Minibinder design against a putative acetyltransferase from Pseudoalteromonas

Target sequence, which may be one domain of the protein: MKININAIQGEDADAIERLMREVSEADVLPNFSQLGKDTYLNEIIPEVTQVMCNANFVGAKALINGELIGFALLRDGNYLTHLFVAKSAQGKGVGRQLLDTVLASTSAAQISLCSSLNAASFYLALGFQATGQEAQKNGIRFVPMKLDRT

Starting binder, 92 residues: ESELERAMRRYLERAREHGFLSEEERRELRRTFEDFLAGRISHREAKRRIREIIRRAIKRRPEMMRVQSEIFFESGLDRFFPFGYDYFNAYQ

A model of the two together, with the target as the first chain:
């Protein structure tokens, strides 16, 4: 099956939030305090539907047979706010393709992100480097990272 | 009239002009702005209400997503109710 990468559309809102919730419950939330879980579930996940609509974001979605299997959102051409791939599609290069797609929209020399703990190794393999120690905000744990591009 | 009040008014006017928000949704949003300005709800609660109103409008008319994002930025409302800042992503 071929992976199709397209621009995010308004119809995608429910599927995007659902995908983010499913992946986060499996891979992100187990490392959080109860405060962090509550903040993430009640504020961060639902906010994705507004973020995807905002003009300063560039978004891409990945489909297999018309089914949403991943998405990415880039803010201000220099900050990766979201990158999620369905559990069934992980390990198949989908995350790399989504990242490459949104990064093609910008000439910024540096791309920043705050990685979940489980994803830091993925970003390291793609050339990102940690810019600080593991940190915490409102019970949410993350690693700040940056990619320098030529 | 503050810069925030101008941004709120401009957004509502443009949403009406494009037909993006229903009359009910415009009333809900106006009440949200009034409650926030009066200190009856927090900034966090105001953001939550704004997000839910816009989500309903986009769900009803998904083709309006670009128009909504343009008027949100053009109005200046994004400066007062930013979404997607100070958050992190999760890979996969």

The site has an acidic helical face, with target D14, E17, E43 and E47 lying alongside P46, T49 and Q50. Binder helix 3 runs across this face, and helix 4 continues over target G10, E11 and the loop around C53. The binder's C-terminal loop, or tail, extends toward the strands that carry target R75, Y79, H82, C114 and F142. All structures and binding outcomes here come from calculation, and none has been measured.

Mutant 1. I54R, in binder helix 3, is predicted to be beneficial. The isoleucine only rests against target Q50, whereas arginine keeps that packing and adds a hydrogen bond. Binder R51 also gains a backbone hydrogen bond with Q50. The likely advantage is that a long side chain with a polar tip can both cover the glutamine and satisfy its amide. I54R enters the working design.

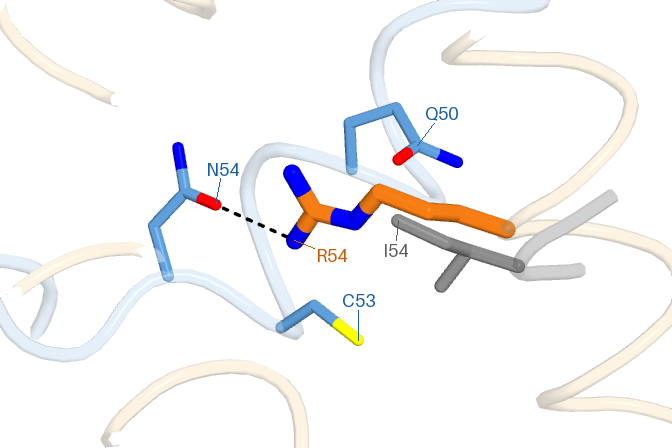
Binder I54R beside target Q50, C53 and N54, with the old side chain in gray, the new one in orange and target residues in blue. The close-ups each come from a single predicted structure, whose polar contacts are dashed; only those that persist from model to model count as bonds in the text.

Mutant 2. R48N/F83R, in helix 3 and the tail respectively, is strongly disfavored by the calculation. Binder R48 has no steady hold on the target before the edit, while F83 packs against target E47 and Q50. The mutant cannot be placed on the target with confidence, so its new contacts are unknown. Replacing a packed aromatic ring with a charged group is the more plausible cause, but this pair does not separate the edits. Both are dropped.

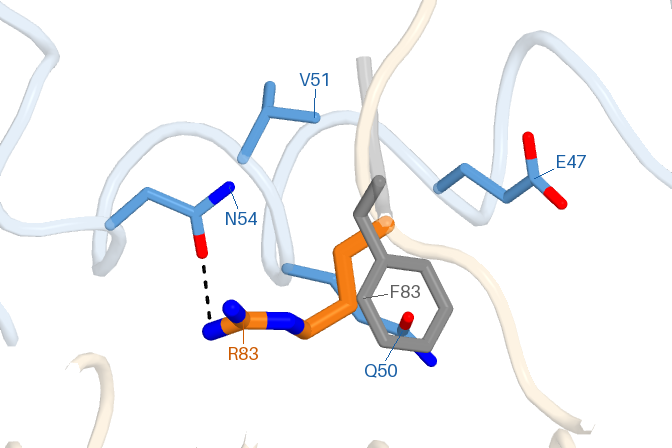
Binder F83R with target E47, Q50, V51 and N54.

Mutant 3. R66M/Q92Y, in helix 4 and at the end of the tail, is predicted to be deleterious. Position 66 is peripheral either way, grazing target I8 as arginine and C53 as methionine. Binder Q92 hydrogen-bonds to the backbone of target G95 and packs against F122; tyrosine instead lies against Q90 and forms a backbone hydrogen bond with N118. The bulkier residue may displace the end of the tail, although the loss cannot be assigned to one edit. Neither is kept.

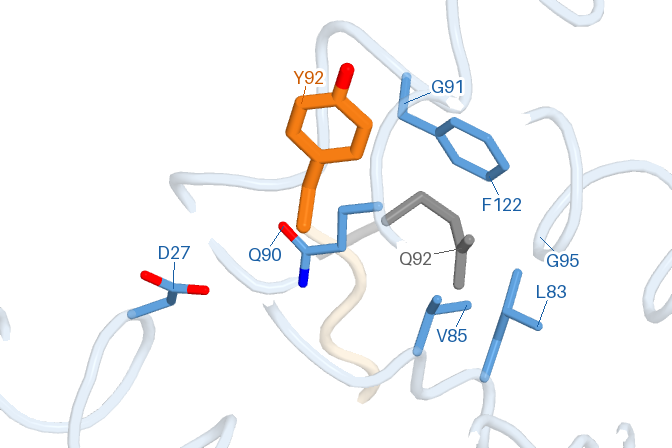
Binder Q92Y with target residues including Q90, G95 and F122.

Mutant 4. The tail edit Y91K comes out neutral in the calculation. Tyrosine packs against target A119, while lysine only brushes a largely nonpolar group that includes V28, L83, F84 and Y123. Since the ring can go at no clear cost, its packing probably contributes little, and lysine finds no salt bridge to add. The working design retains Y91.

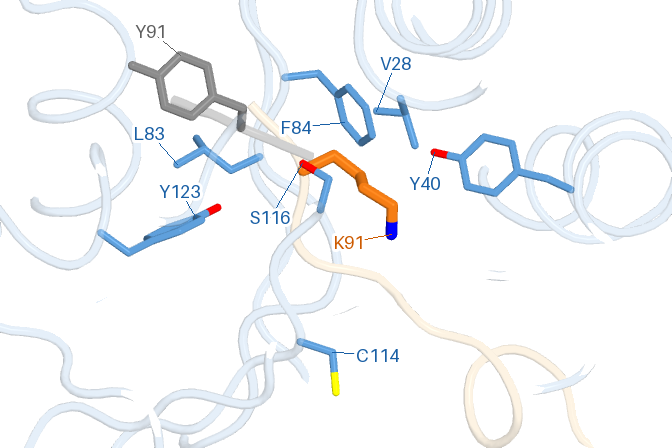
Binder Y91K near target V28, L83, F84 and Y123, with the old binder superposed on the new pose.

Mutant 5. R55K, in helix 3, is predicted to be neutral. Arginine forms a salt bridge with target E17. Lysine pairs with both D14 and E17 and packs against T49, and binder Y87 picks up a backbone hydrogen bond to target Y79. The extra contacts bring no net gain, which suggests that either long, positively charged side chain serves this acidic patch. R55 stays.

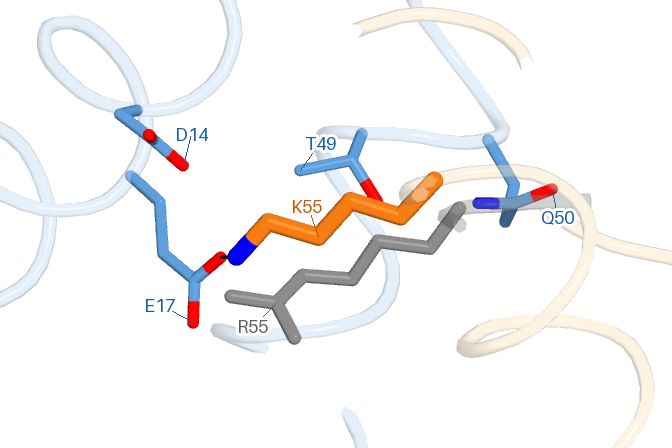
Binder R55K with target D14, E17, T49 and Q50.

Mutant 6. Y87D, in the tail, is neither favored nor disfavored by the calculation. The tyrosine packs against target I44, T81 and H82 and hydrogen-bonds to E47. Aspartate is left with a backbone hydrogen bond to target Y79, and the salt bridge from binder K47 to target E47 also disappears. The contacts do not explain why these losses cost so little. The edit is not adopted.

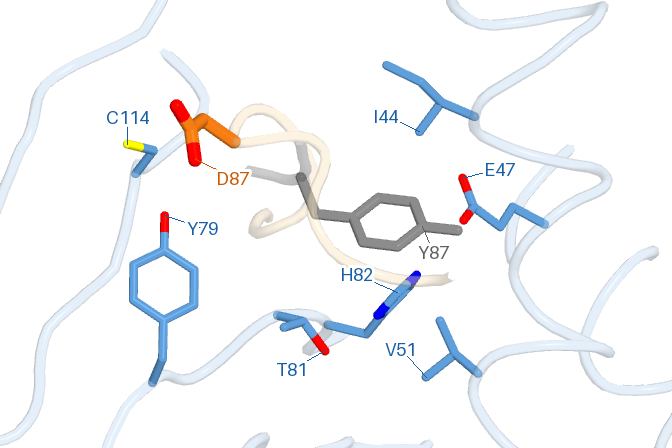
Binder Y87D with target I44, E47, Y79, T81 and H82.

Mutant 7. K59F, in helix 3, is favored by the calculation. Lysine forms a salt bridge with target D14, whereas phenylalanine packs across A13, D14 and T49, and neighboring binder I58 now reaches T49 too. The gain comes even though binder K47 loses its salt bridge and binder E63 approaches the like charge of target E11. An exposed ion pair competes with water, so covering the methyl groups of alanine and threonine with a ring may be worth more. K59F joins I54R in the working design.

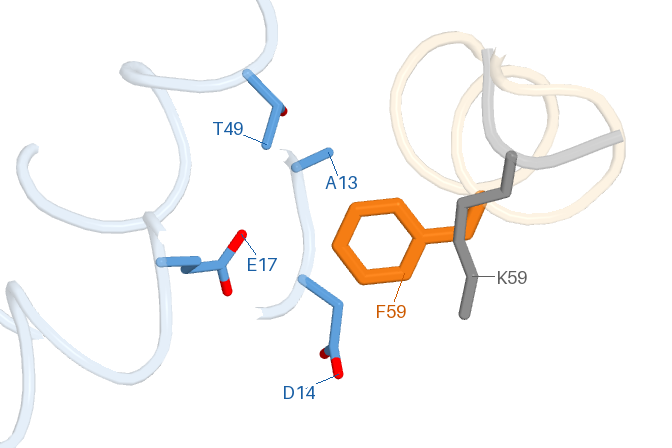
Binder K59F with target A13, D14, E17 and T49.

Mutant 8. R51V/Y91L, in helix 3 and the tail, is predicted to be strongly beneficial. Binder R51 stretches over target E43, P46, E47 and Q50, with hydrogen bonds involving N42 and Q50. Valine keeps only compact packing on P46 and Q50, while binder R55 gains packing against E17 and P46, and the close approach of binder E63 to target E11 is relieved.

In the current model, binder Y91 packs against target V28, Y40, F84 and S116 and pairs with the backbone of L83 and F84. Leucine makes only light contact, around target H82, L83, C114 and Y123. A small nonpolar residue beside the target's proline may let helix 3 seat better, but the edits arrive together and neither can take the credit alone. Both are carried forward.

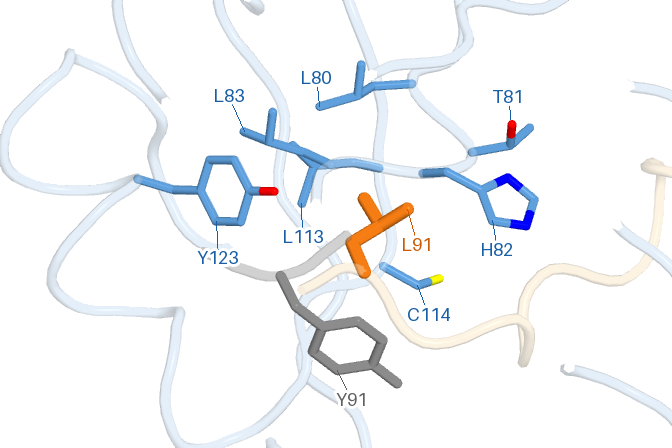
Binder Y91L with target T81, H82, L83, C114 and Y123.

Mutant 9. The calculation strongly disfavors the tail edit F83N. Phenylalanine packs against target E47 and Q50, but the shorter, polar asparagine only skims these residues, V51 and N54. Gains elsewhere, including a restored salt bridge from binder K47 to target E47, do not compensate. Position 83 appears to need nonpolar bulk over the carbon stems of the target's side chains, which would also fit mutant 2. F83 is retained.

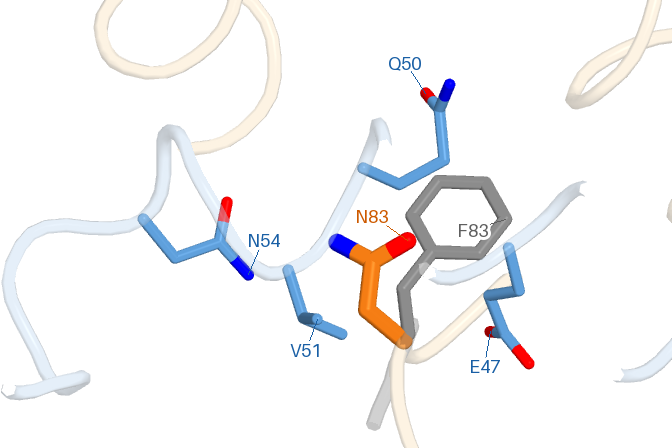
Binder F83N with target E47, Q50, V51 and N54.

Mutant 10. F83M, at the same position, is predicted to be neutral. Methionine keeps the packing on target Q50, though not on E47. Elsewhere, binder F88 loses contact with target I140 and F142, while binder K47, F73 and Y87 make small gains. Taken with the asparagine result, this suggests that size and hydrophobicity matter more here than an aromatic ring. The working design is unchanged.

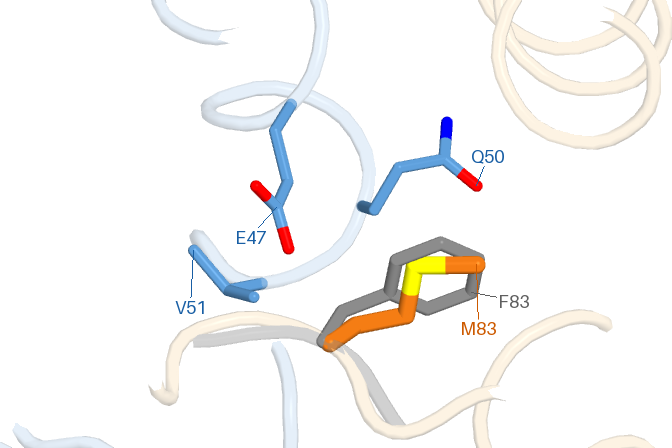
Binder F83M with target E47, Q50 and V51.

Mutant 11. R55T, in helix 3, is predicted to be severely deleterious. Arginine packs against target E17 and P46 and forms a salt bridge with E17, despite sitting near the like charge of R21. With threonine, no reliable bound arrangement emerges. Lysine was tolerated in an earlier background, so the probable requirement is length together with positive charge. Threonine has neither, and its branched side chain is also less suited to a helix. R55 remains.

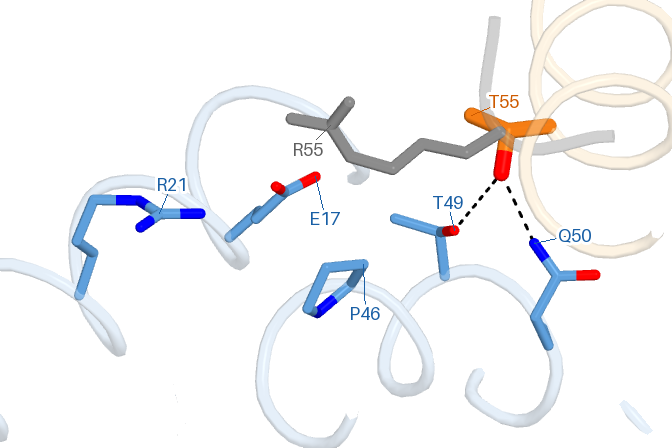
Binder R55T with target E17, R21, P46 and T49.

Mutant 12. For the tail edit L91V, the predicted effect is neutral. Leucine lightly touches the region around target L83, C114 and Y123, while valine packs against V23, D27 and F84 and forms a backbone hydrogen bond with L83. As in mutant 4, the contacts move without changing the outcome, so this end of the tail seems to have no single preferred seat. L91 is kept.

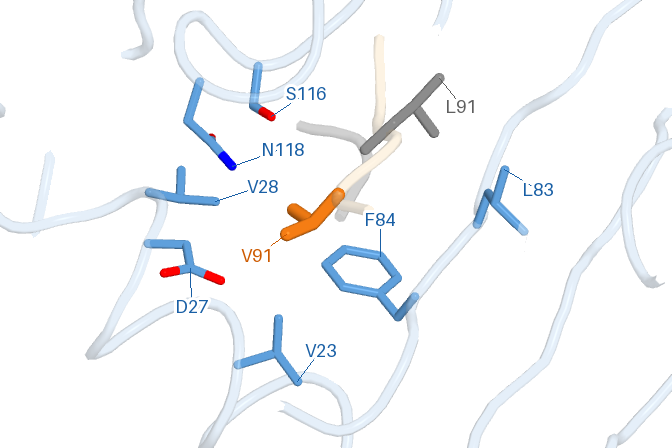
Binder L91V near target V23, D27, L83 and F84, with the old binder superposed on the new pose.

Mutant 13. R48Y, in helix 3, makes no clear difference in the calculation. Arginine just reaches target N42, and tyrosine packs against it. Binder K47 regains its salt bridge with target E47, and binder Y87 and N89 add packing on target I44 and T81. Position 48 probably lies too near the rim for a ring to bury much surface. The edit is set aside.

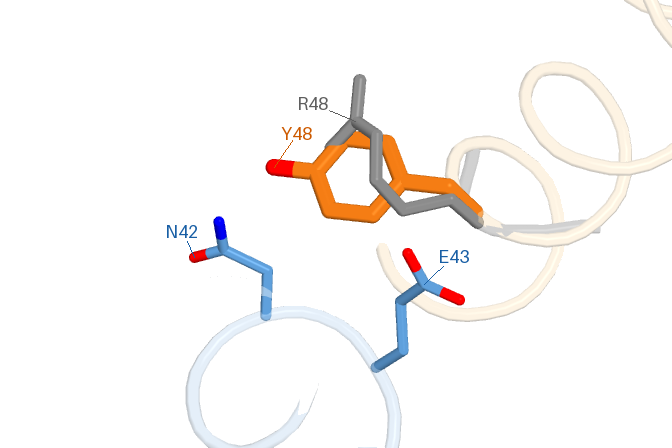
Binder R48Y with target N42 and E43.

Mutant 14. G84V, in the tail, is disfavored by the calculation. Glycine hydrogen-bonds through its backbone to target E47 and R75. Valine preserves these bonds and adds packing against target E47, V51, T81 and H82, with further gains elsewhere, so lost contacts do not account for the result. The branched side chain may crowd the space or strain a backbone shape that glycine adopts easily. G84 stays.

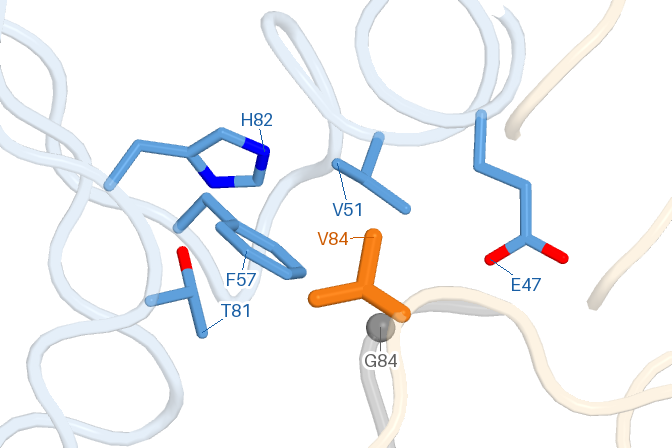
Binder G84V with target E47, V51, F57, T81 and H82.

Mutant 15. F88I/A90I, both in the tail, is predicted to be neutral. Binder F88 packs against target I44, K137, I140 and F142, whereas isoleucine packs against C114. Position 90 makes only glancing contacts, near target V28, T81 and F84 as alanine and near L83, A119 and Y123 as isoleucine. The tail may find a comparable nonpolar resting place, or the edits may offset each other. Neither is adopted.

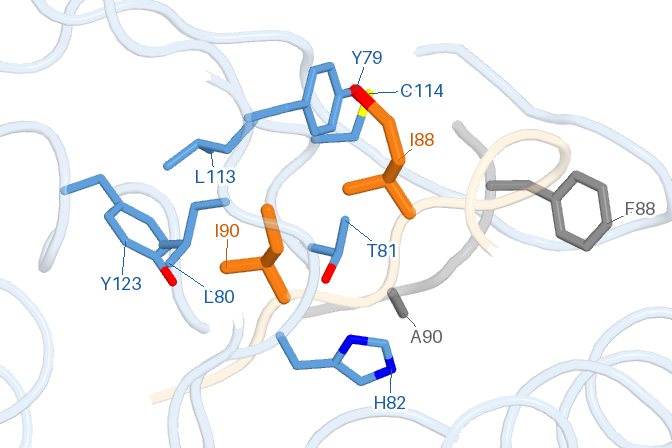
Binder F88I/A90I near target T81, H82, C114 and Y123, with the old binder superposed on the new pose.

Mutant 16. R48K, in helix 3, is also computed to be neutral. Both side chains carry a positive charge and only graze target N42. The salt bridge from binder K47 to target E47 returns, and binder F73 packs against target N54, without a net benefit. This again suggests a peripheral position, and R48 is retained.

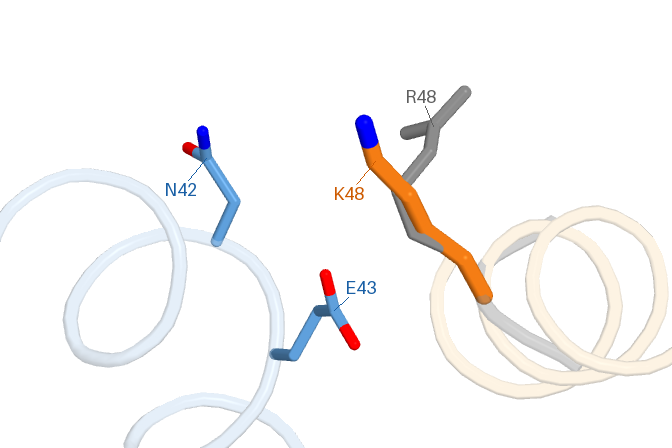
Binder R48K with target N42 and E43.

The best design overall is mutant 8, which carries R51V/I54R/K59F/Y91L. The calculation favors it strongly over the starting binder and places its interface with confidence.

Final binder: ESELERAMRRYLERAREHGFLSEEERRELRRTFEDFLAGRISHREAKRRIVEIRRRAIFRRPEMMRVQSEIFFESGLDRFFPFGYDYFNALQ

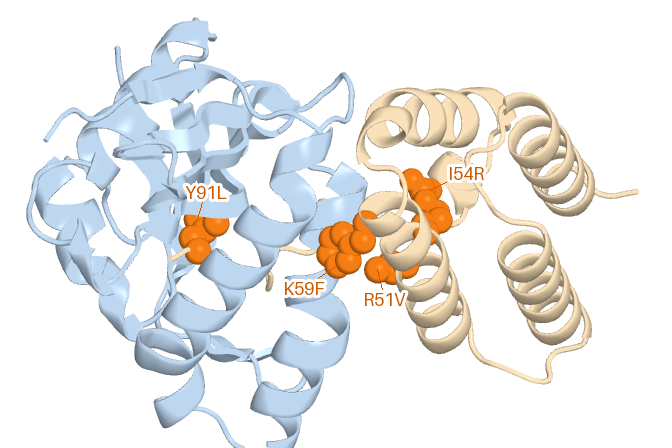
The final complex, with the target in pale blue, the binder in pale orange and side chains that differ from the start as orange spheres.

The predictions favor an interface carried by binder helix 3 and the beginning of the tail. In the helix, they favor arginine at 54 to hydrogen-bond with target Q50, arginine or lysine at 55 to pair with E17, and phenylalanine at 59 over A13, D14 and T49. Valine at 51, against target P46, belongs to the largest predicted gain, but only in combination with Y91L. In the tail, they favor a large hydrophobic residue at 83 against target Q50, and glycine at 84, where the backbone meets E47 and R75.

Binder positions 48, 87 and 91 appear more permissive, as do 88 and 90 when changed together, and the salt bridge from binder K47 comes and goes without tracking the outcome. The predictions argue against a short, uncharged residue at 55, a small polar one at 83 and a branched one at 84, as well as the pairs R48N/F83R and R66M/Q92Y. Although this face of the target is acidic, the calculation favors positive charge at selected positions, with nonpolar packing around them.